Scientist: The target is a type II toxin-antitoxin system PemK/MazF family toxin.

Its sequence is: MLKFQPKANTIVMCDFKGFIVPEMVKNRPALVIKKNNQNAKLVTILPISTTKPEPMSEMHIPIAGPIDGKEAWIKCDMLTTVCIERLDRLKIRKDNKNEWVVKSLEDETFELVKKTIAKYFNF

The starting binder is: QFRISAESFELMKRLSREQLEEFFHDLRGLVDPSELNARSFHSYLKQFVEVAEEEEEEEEEENQ

Predicted starting complex, target first:
């Protein structure tokens, strides 16, 4: 698990144990949107789906999958605040071994994500 | 650049070599360099040590 807050635009693994379908309920990648400035154990995230959303909407942003490069989708309508204890670094397979890495989106893509969140909330 | 405080050095002594390597690896990947100074470095280190010691306590309780 992570021991302190990741910065905005960090892609991490999140354990959604205890969530209820149709919430996210699996161990999945997530994008950090904001560190909580008042509680150093809290961050606000968006889940990243490796399953194509049906139906697709403007709230789903396609990206290259952070683990395997296969297509994935940021779900901008599922903003969630979690404890850092749910978070971990990405595990990437390299030469038949697992390697822990930290990834982020290109700046233009992260700006689009922030705009899409704002649109969802009518800001 | 910043100088690491004496209080931070004392906290670093509480970590194993592996934990210290993890701390610096996480610091490089998870923290914006522009926010780092002697005070924020100490705050991240303090939280790292506190969480790491909580994990050790939980493991001991599970093994009892």
């Amino acid at each position: 698990m992570l021991k302190f807050q990741p910065k905005a635009n960090t892609i991490v693994m999140c354990d959604f144990k205890g969530f209820i379908v149709p919430e996210m309920v699996k161990n999945r990648p997530a994008l950090v949107i904001k560190k909580n400035n008042q509680n150093a154990k809290l961050v606000t995230i968006l889940p990243i789906s490796t399953t194509k959303p049906e139906p697709m909407s403007e709230m789903h942003i396609p990206i290259a999958g952070p683990i395997d490069g296969k297509e994935a989708w940021i779900k901008c309508d599922m903003l969630t605040t979690v404890c850092i204890e749910r978070l971990d670094r990405l595990k990437i397979r390299k030469d038949n071994k697992n390697e822990w890495v930290v990834k982020s989106l290109e700046d233009e893509t992260f700006e689009l994500v922030k705009k899409t969140i704002a649109k969802y909330f009518n800001f | 650049q910043f100088r690491i405080s004496a209080e931070s050095f004392e906290l670093m002594k509480r970590l194993s070599r592996e934990q210290l390597e993890e701390f610096f690896h996480d610091l490089r990947g998870l923290v914006d360099p522009s926010e780092l100074n002697a005070r924020s470095f100490h705050s991240y280190l303090k939280q790292f040590v506190e969480v790491a010691e909580e994990e050790e306590e939980e493991e001991e309780e599970e093994n009892q």

Colleague: All the structures and outcomes we discuss are a model's predictions, plausible but not verified by measurement.

Scientist: What does Q47E+E55Y do in the binder's third helix?

Colleague: Predicted affinity is far lower. Gln47 originally touches target Phe4 and hydrogen-bonds to the target backbone at Lys3 and Ala40, while Glu55 forms a salt bridge with that lysine. The variant has no reliable placement. Losing these polar links may be why, but neither swap can be blamed alone.

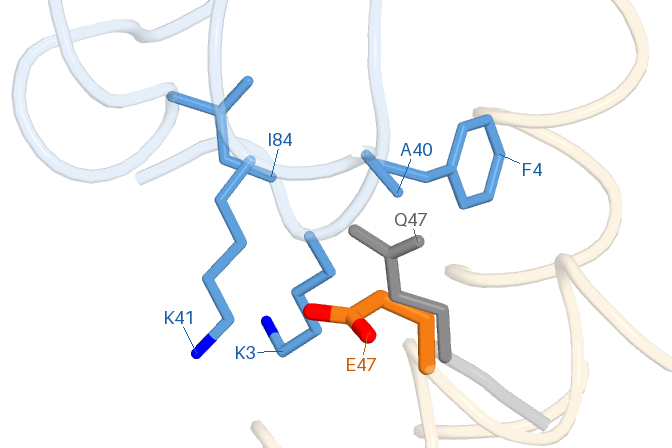
Q47E near target Lys3, Phe4, Ala40, Lys41 and Ile84, with the old side chain gray, the new one orange and target residues blue. Only one of the repeated predictions is pictured each time, with dashes for its possible hydrogen bonds; the discussion ignores those that don't recur across predictions.

Scientist: And A52D, in the same helix?

Colleague: It is predicted to weaken binding. Ala52 rests against target Lys3, and with aspartate the binding arrangement becomes uncertain. Despite the lysine's positive charge, a small nonpolar neighbour seems to suit it better here.

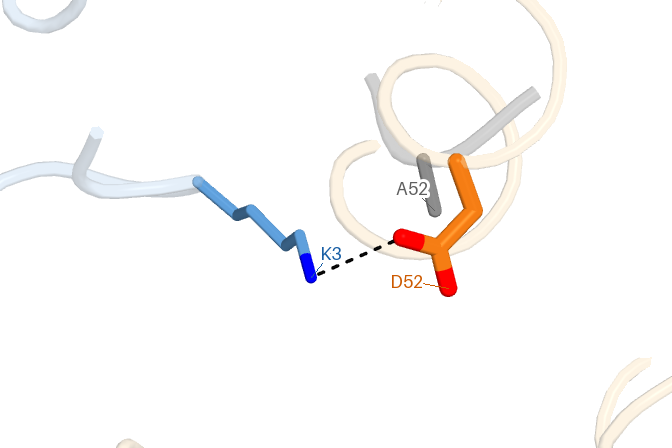
A52D beside target Lys3.

Scientist: What about F48R?

Colleague: The modelled interface deteriorates sharply. Binder Phe48 lies against target Lys3 and Phe4, whereas the arginine variant finds no convincing fit. It probably sacrifices aromatic packing while bringing positive charge near the lysine.

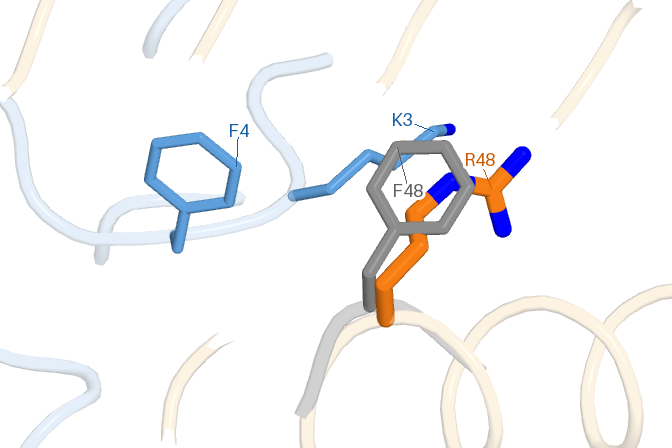
F48R with target Lys3 and Phe4.

Scientist: How does V31M fare, in the loop after the second helix?

Colleague: Predicted binding is much weaker. Val31 also touches target Phe4. Methionine's contacts cannot be assigned reliably, but its longer, flexible chain may fit less well than compact valine.

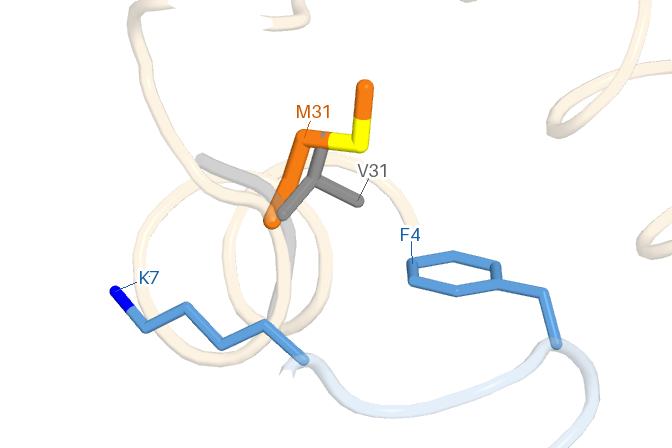
V31M near target Phe4 and Lys7.

Scientist: What happens with H25F, in the second helix?

Colleague: Predicted affinity is higher. Histidine only grazes target Arg89 and Trp100, while phenylalanine settles against both and against Val102. A less polar ring probably suits these nonpolar groups and the arginine's hydrocarbon stem. This variant becomes the working design.

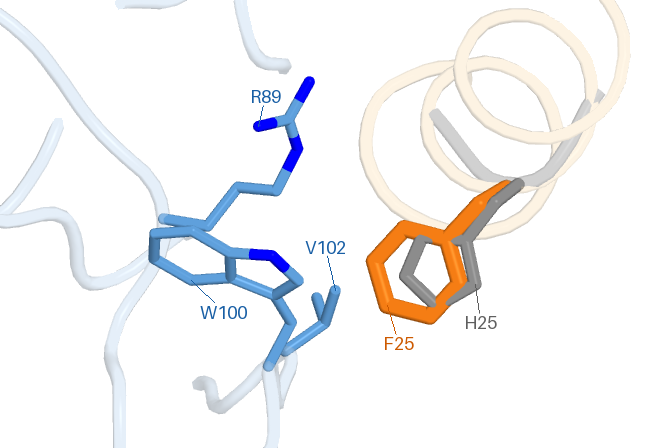
H25F with target Arg89, Trp100 and Val102.

Scientist: And adding S40T?

Colleague: Predicted binding is essentially unchanged. Neither serine nor threonine keeps contact with the target from this third-helix position, so the extra methyl apparently adds little. The working design retains Ser40.

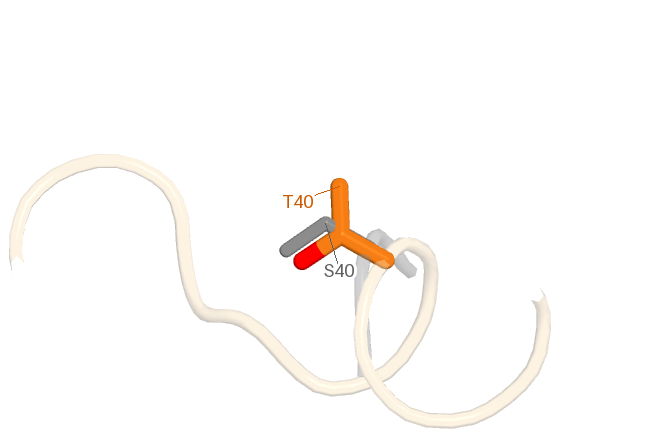
S40T, with no target residue close enough to draw.

Scientist: What comes of L27A+Y44E?

Colleague: The pair is predicted to diminish binding greatly. Leu27 and Tyr44 meet target Phe4 from the second and third helices, and Tyr44 hydrogen-bonds to target Lys35. No dependable complex emerges afterwards. Stripping nonpolar surface from around Phe4 is a likely cause, though the swaps' effects cannot be separated.

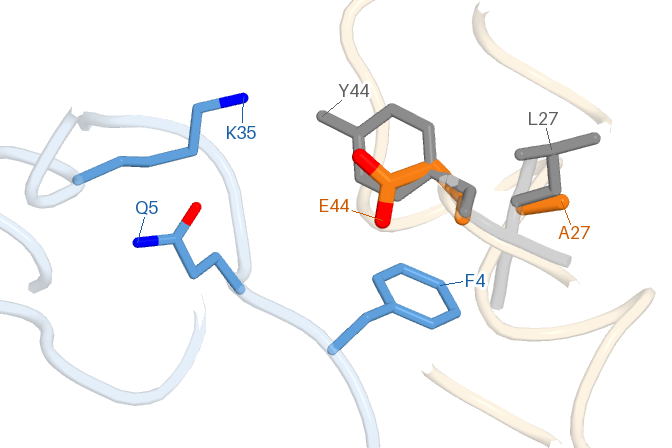
L27A+Y44E near target Phe4, Gln5 and Lys35.

Scientist: How about V51G+E61L, both in the third helix?

Colleague: The modelled interface improves, and both swaps join the working design. Val51 leans on target Lys3, whereas glycine just brushes it and Met1. Position 61 makes no lasting contact either way. Binder Glu55 gains a hydrogen bond to the target's Met1 backbone, but binder Glu22 and Gln47 lose their polar links to Lys3, and Tyr44 loses its bond to target Lys35. These contacts don't explain the gain, and neither swap can be credited alone.

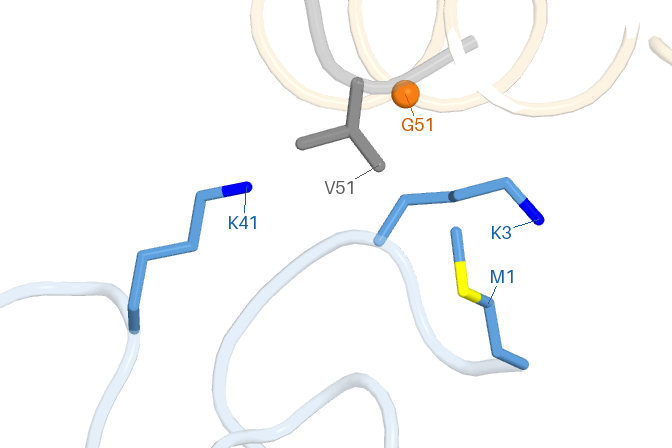
V51G with target Met1, Lys3 and Lys41.

Scientist: What does L30D do, at the end of the second helix?

Colleague: Predicted affinity is much lower. Leu30 nestles among target Leu2, Phe4 and Pro6, and its backbone hydrogen-bonds to that of Lys7. With aspartate, the binder's position is unresolved. Burying a charge in this nonpolar patch is probably costly.

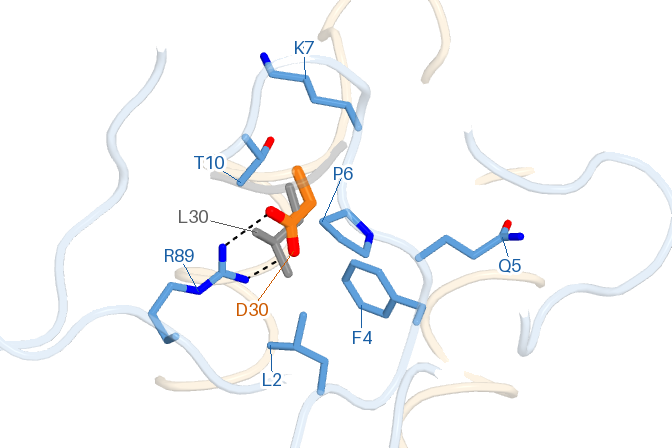
L30D among target Leu2, Phe4, Gln5, Pro6, Lys7, Thr10 and Arg89.

Scientist: And E22R+E55Q?

Colleague: Together they are predicted to weaken binding severely. Glu22, in the second helix, forms a salt bridge with target Arg89 and touches Trp100. Arginine pairs with target Asp88 instead, but puts like charge beside Arg89. At binder position 55, glutamine trades the salt bridge with target Lys3 for a hydrogen bond and loses the bond to Met1. Poorer charge matching is a plausible cause, with each swap's share unknown.

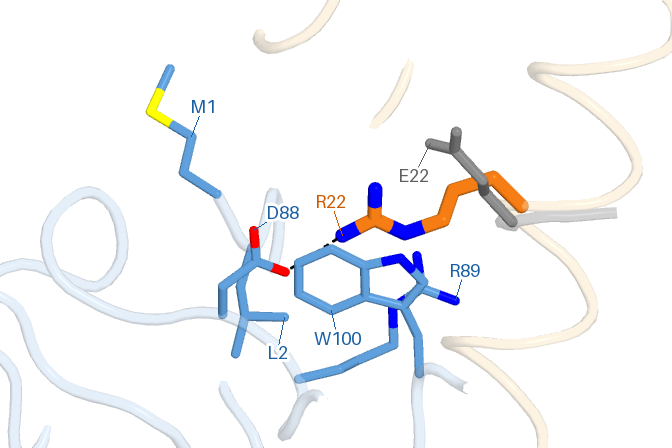
E22R near target Met1, Leu2, Asp88, Arg89 and Trp100.

Scientist: What about L30Y?

Colleague: It is predicted to strengthen binding, and it enters the working design. On the target, tyrosine keeps leucine's contacts with Leu2 and Pro6 and the backbone bond to Lys7. It gives up Phe4 but reaches Thr10, Val12 and Arg89. The ring's broader coverage seems to outweigh the contacts that binder Asp26 and Glu55 lose.

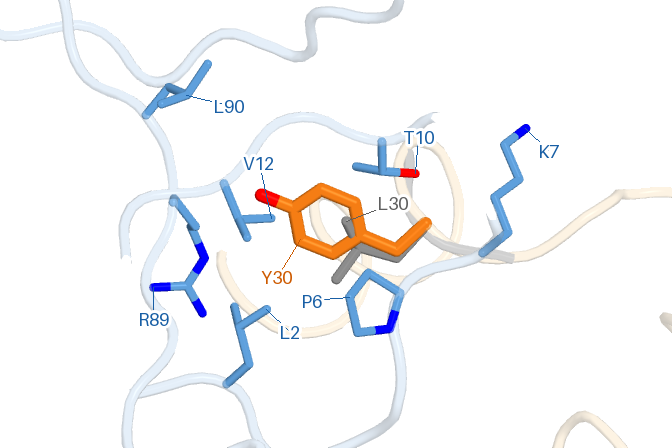
L30Y among target Leu2, Pro6, Lys7, Thr10, Val12, Arg89 and Leu90.

Scientist: How does L27I compare?

Colleague: Predicted affinity stays about level. Both isomers touch target Phe4, suggesting that either branching pattern supplies enough nonpolar surface. Leu27 stays.

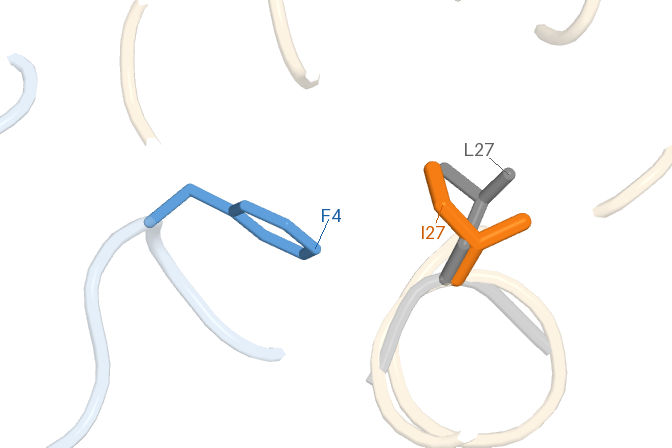
L27I beside target Phe4.

Scientist: And Y44W?

Colleague: The modelled interface deteriorates. Tryptophan meets target Phe4 just as tyrosine does, so the contacts offer no explanation. The larger ring may be harder to accommodate.

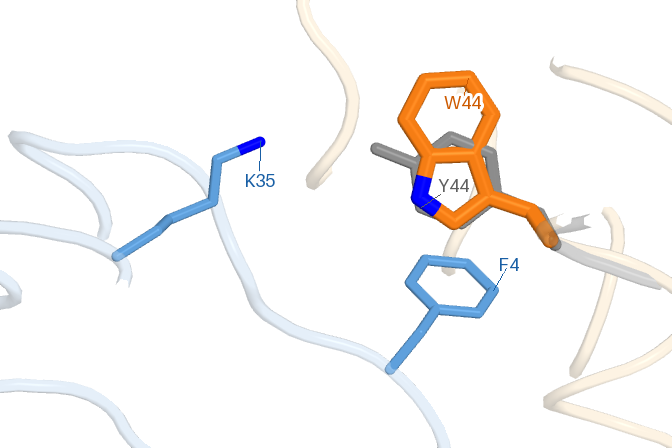
Y44W with target Phe4 and Lys35.

Scientist: What follows from F25L?

Colleague: Predicted binding is weaker. In the working design, Phe25 spans target Arg89, Trp100, Val101 and Val102. Leucine holds none of them steadily, and binder Tyr30 loses target Val12. Hydrophobicity alone seems insufficient without the ring's reach and flat face.

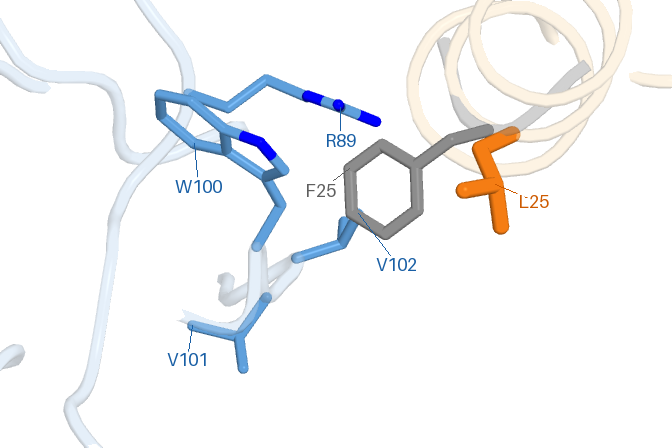
F25L near target Arg89, Trp100, Val101 and Val102.

Scientist: What does V31M do in the current working design?

Colleague: Again, predicted affinity is far lower. This time methionine has a defined place against target Phe4, like valine, so the contacts don't account for the drop. The loop may depend on valine's short, branched shape.

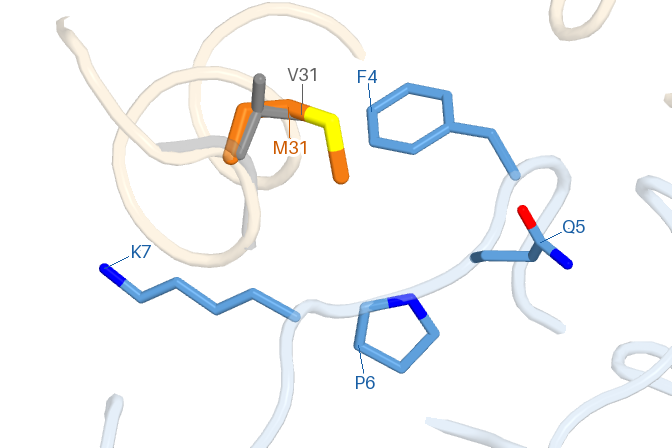
V31M with target Phe4, Gln5, Pro6 and Lys7.

Scientist: And F25Y?

Colleague: That swap is predicted to diminish binding. Tyrosine still lies against target Arg89, Trp100 and Val102, and adds hydrogen bonds to the backbones of Trp100 and Val101. However, it loses the packing against Val101, while binder Glu22 and Tyr30 lose theirs against target Arg89 and Val12, respectively. Accommodating the hydroxyl may cost more than its bonds return.

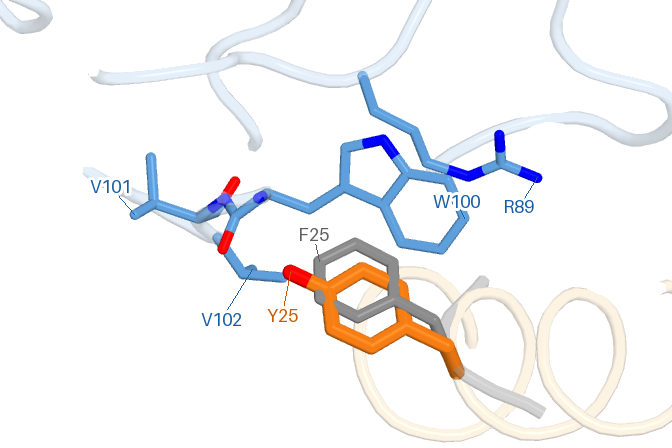
F25Y beside target Arg89, Trp100, Val101 and Val102.

Scientist: Which design comes out best overall?

Colleague: The one carrying H25F+L30Y+V51G+E61L, whose predicted binding is much stronger than the starting binder's, with a confidently modelled interface.

Its sequence is: QFRISAESFELMKRLSREQLEEFFFDLRGYVDPSELNARSFHSYLKQFVEGAEEEEEEEELENQ

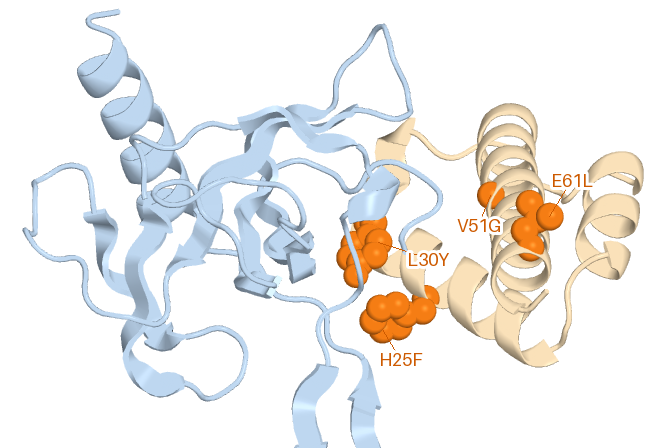
The final complex, with the target pale blue, the binder pale orange and side chains that differ from the start as orange spheres.

Scientist: So what does this target want from a binder?

Colleague: The predictions favor a nonpolar cradle around target Phe4, built from binder Phe23, Leu27, Val31, Tyr44 and Phe48 and flanked by Asp26 and Gln47. Shape appears to matter: isoleucine is tolerated at 27, but methionine at 31 and tryptophan at 44 are disfavored. Two rings extend the interface, with phenylalanine preferred at binder position 25, against target Trp100 and its neighbours, and tyrosine at 30, reaching target Thr10 and Val12.

Around this core, the favored design pairs acidic side chains with the target's positive charges: binder Glu22 and Asp26 with Arg89, Glu35 with Lys35, Glu54 with Lys41, and Glu55 with Lys3. The predictions argue against aspartate at binder positions 30 and 52, arginine at 48, removing the acids at 22 and 55 together, and trading close packing at 25 for extra hydrogen bonds.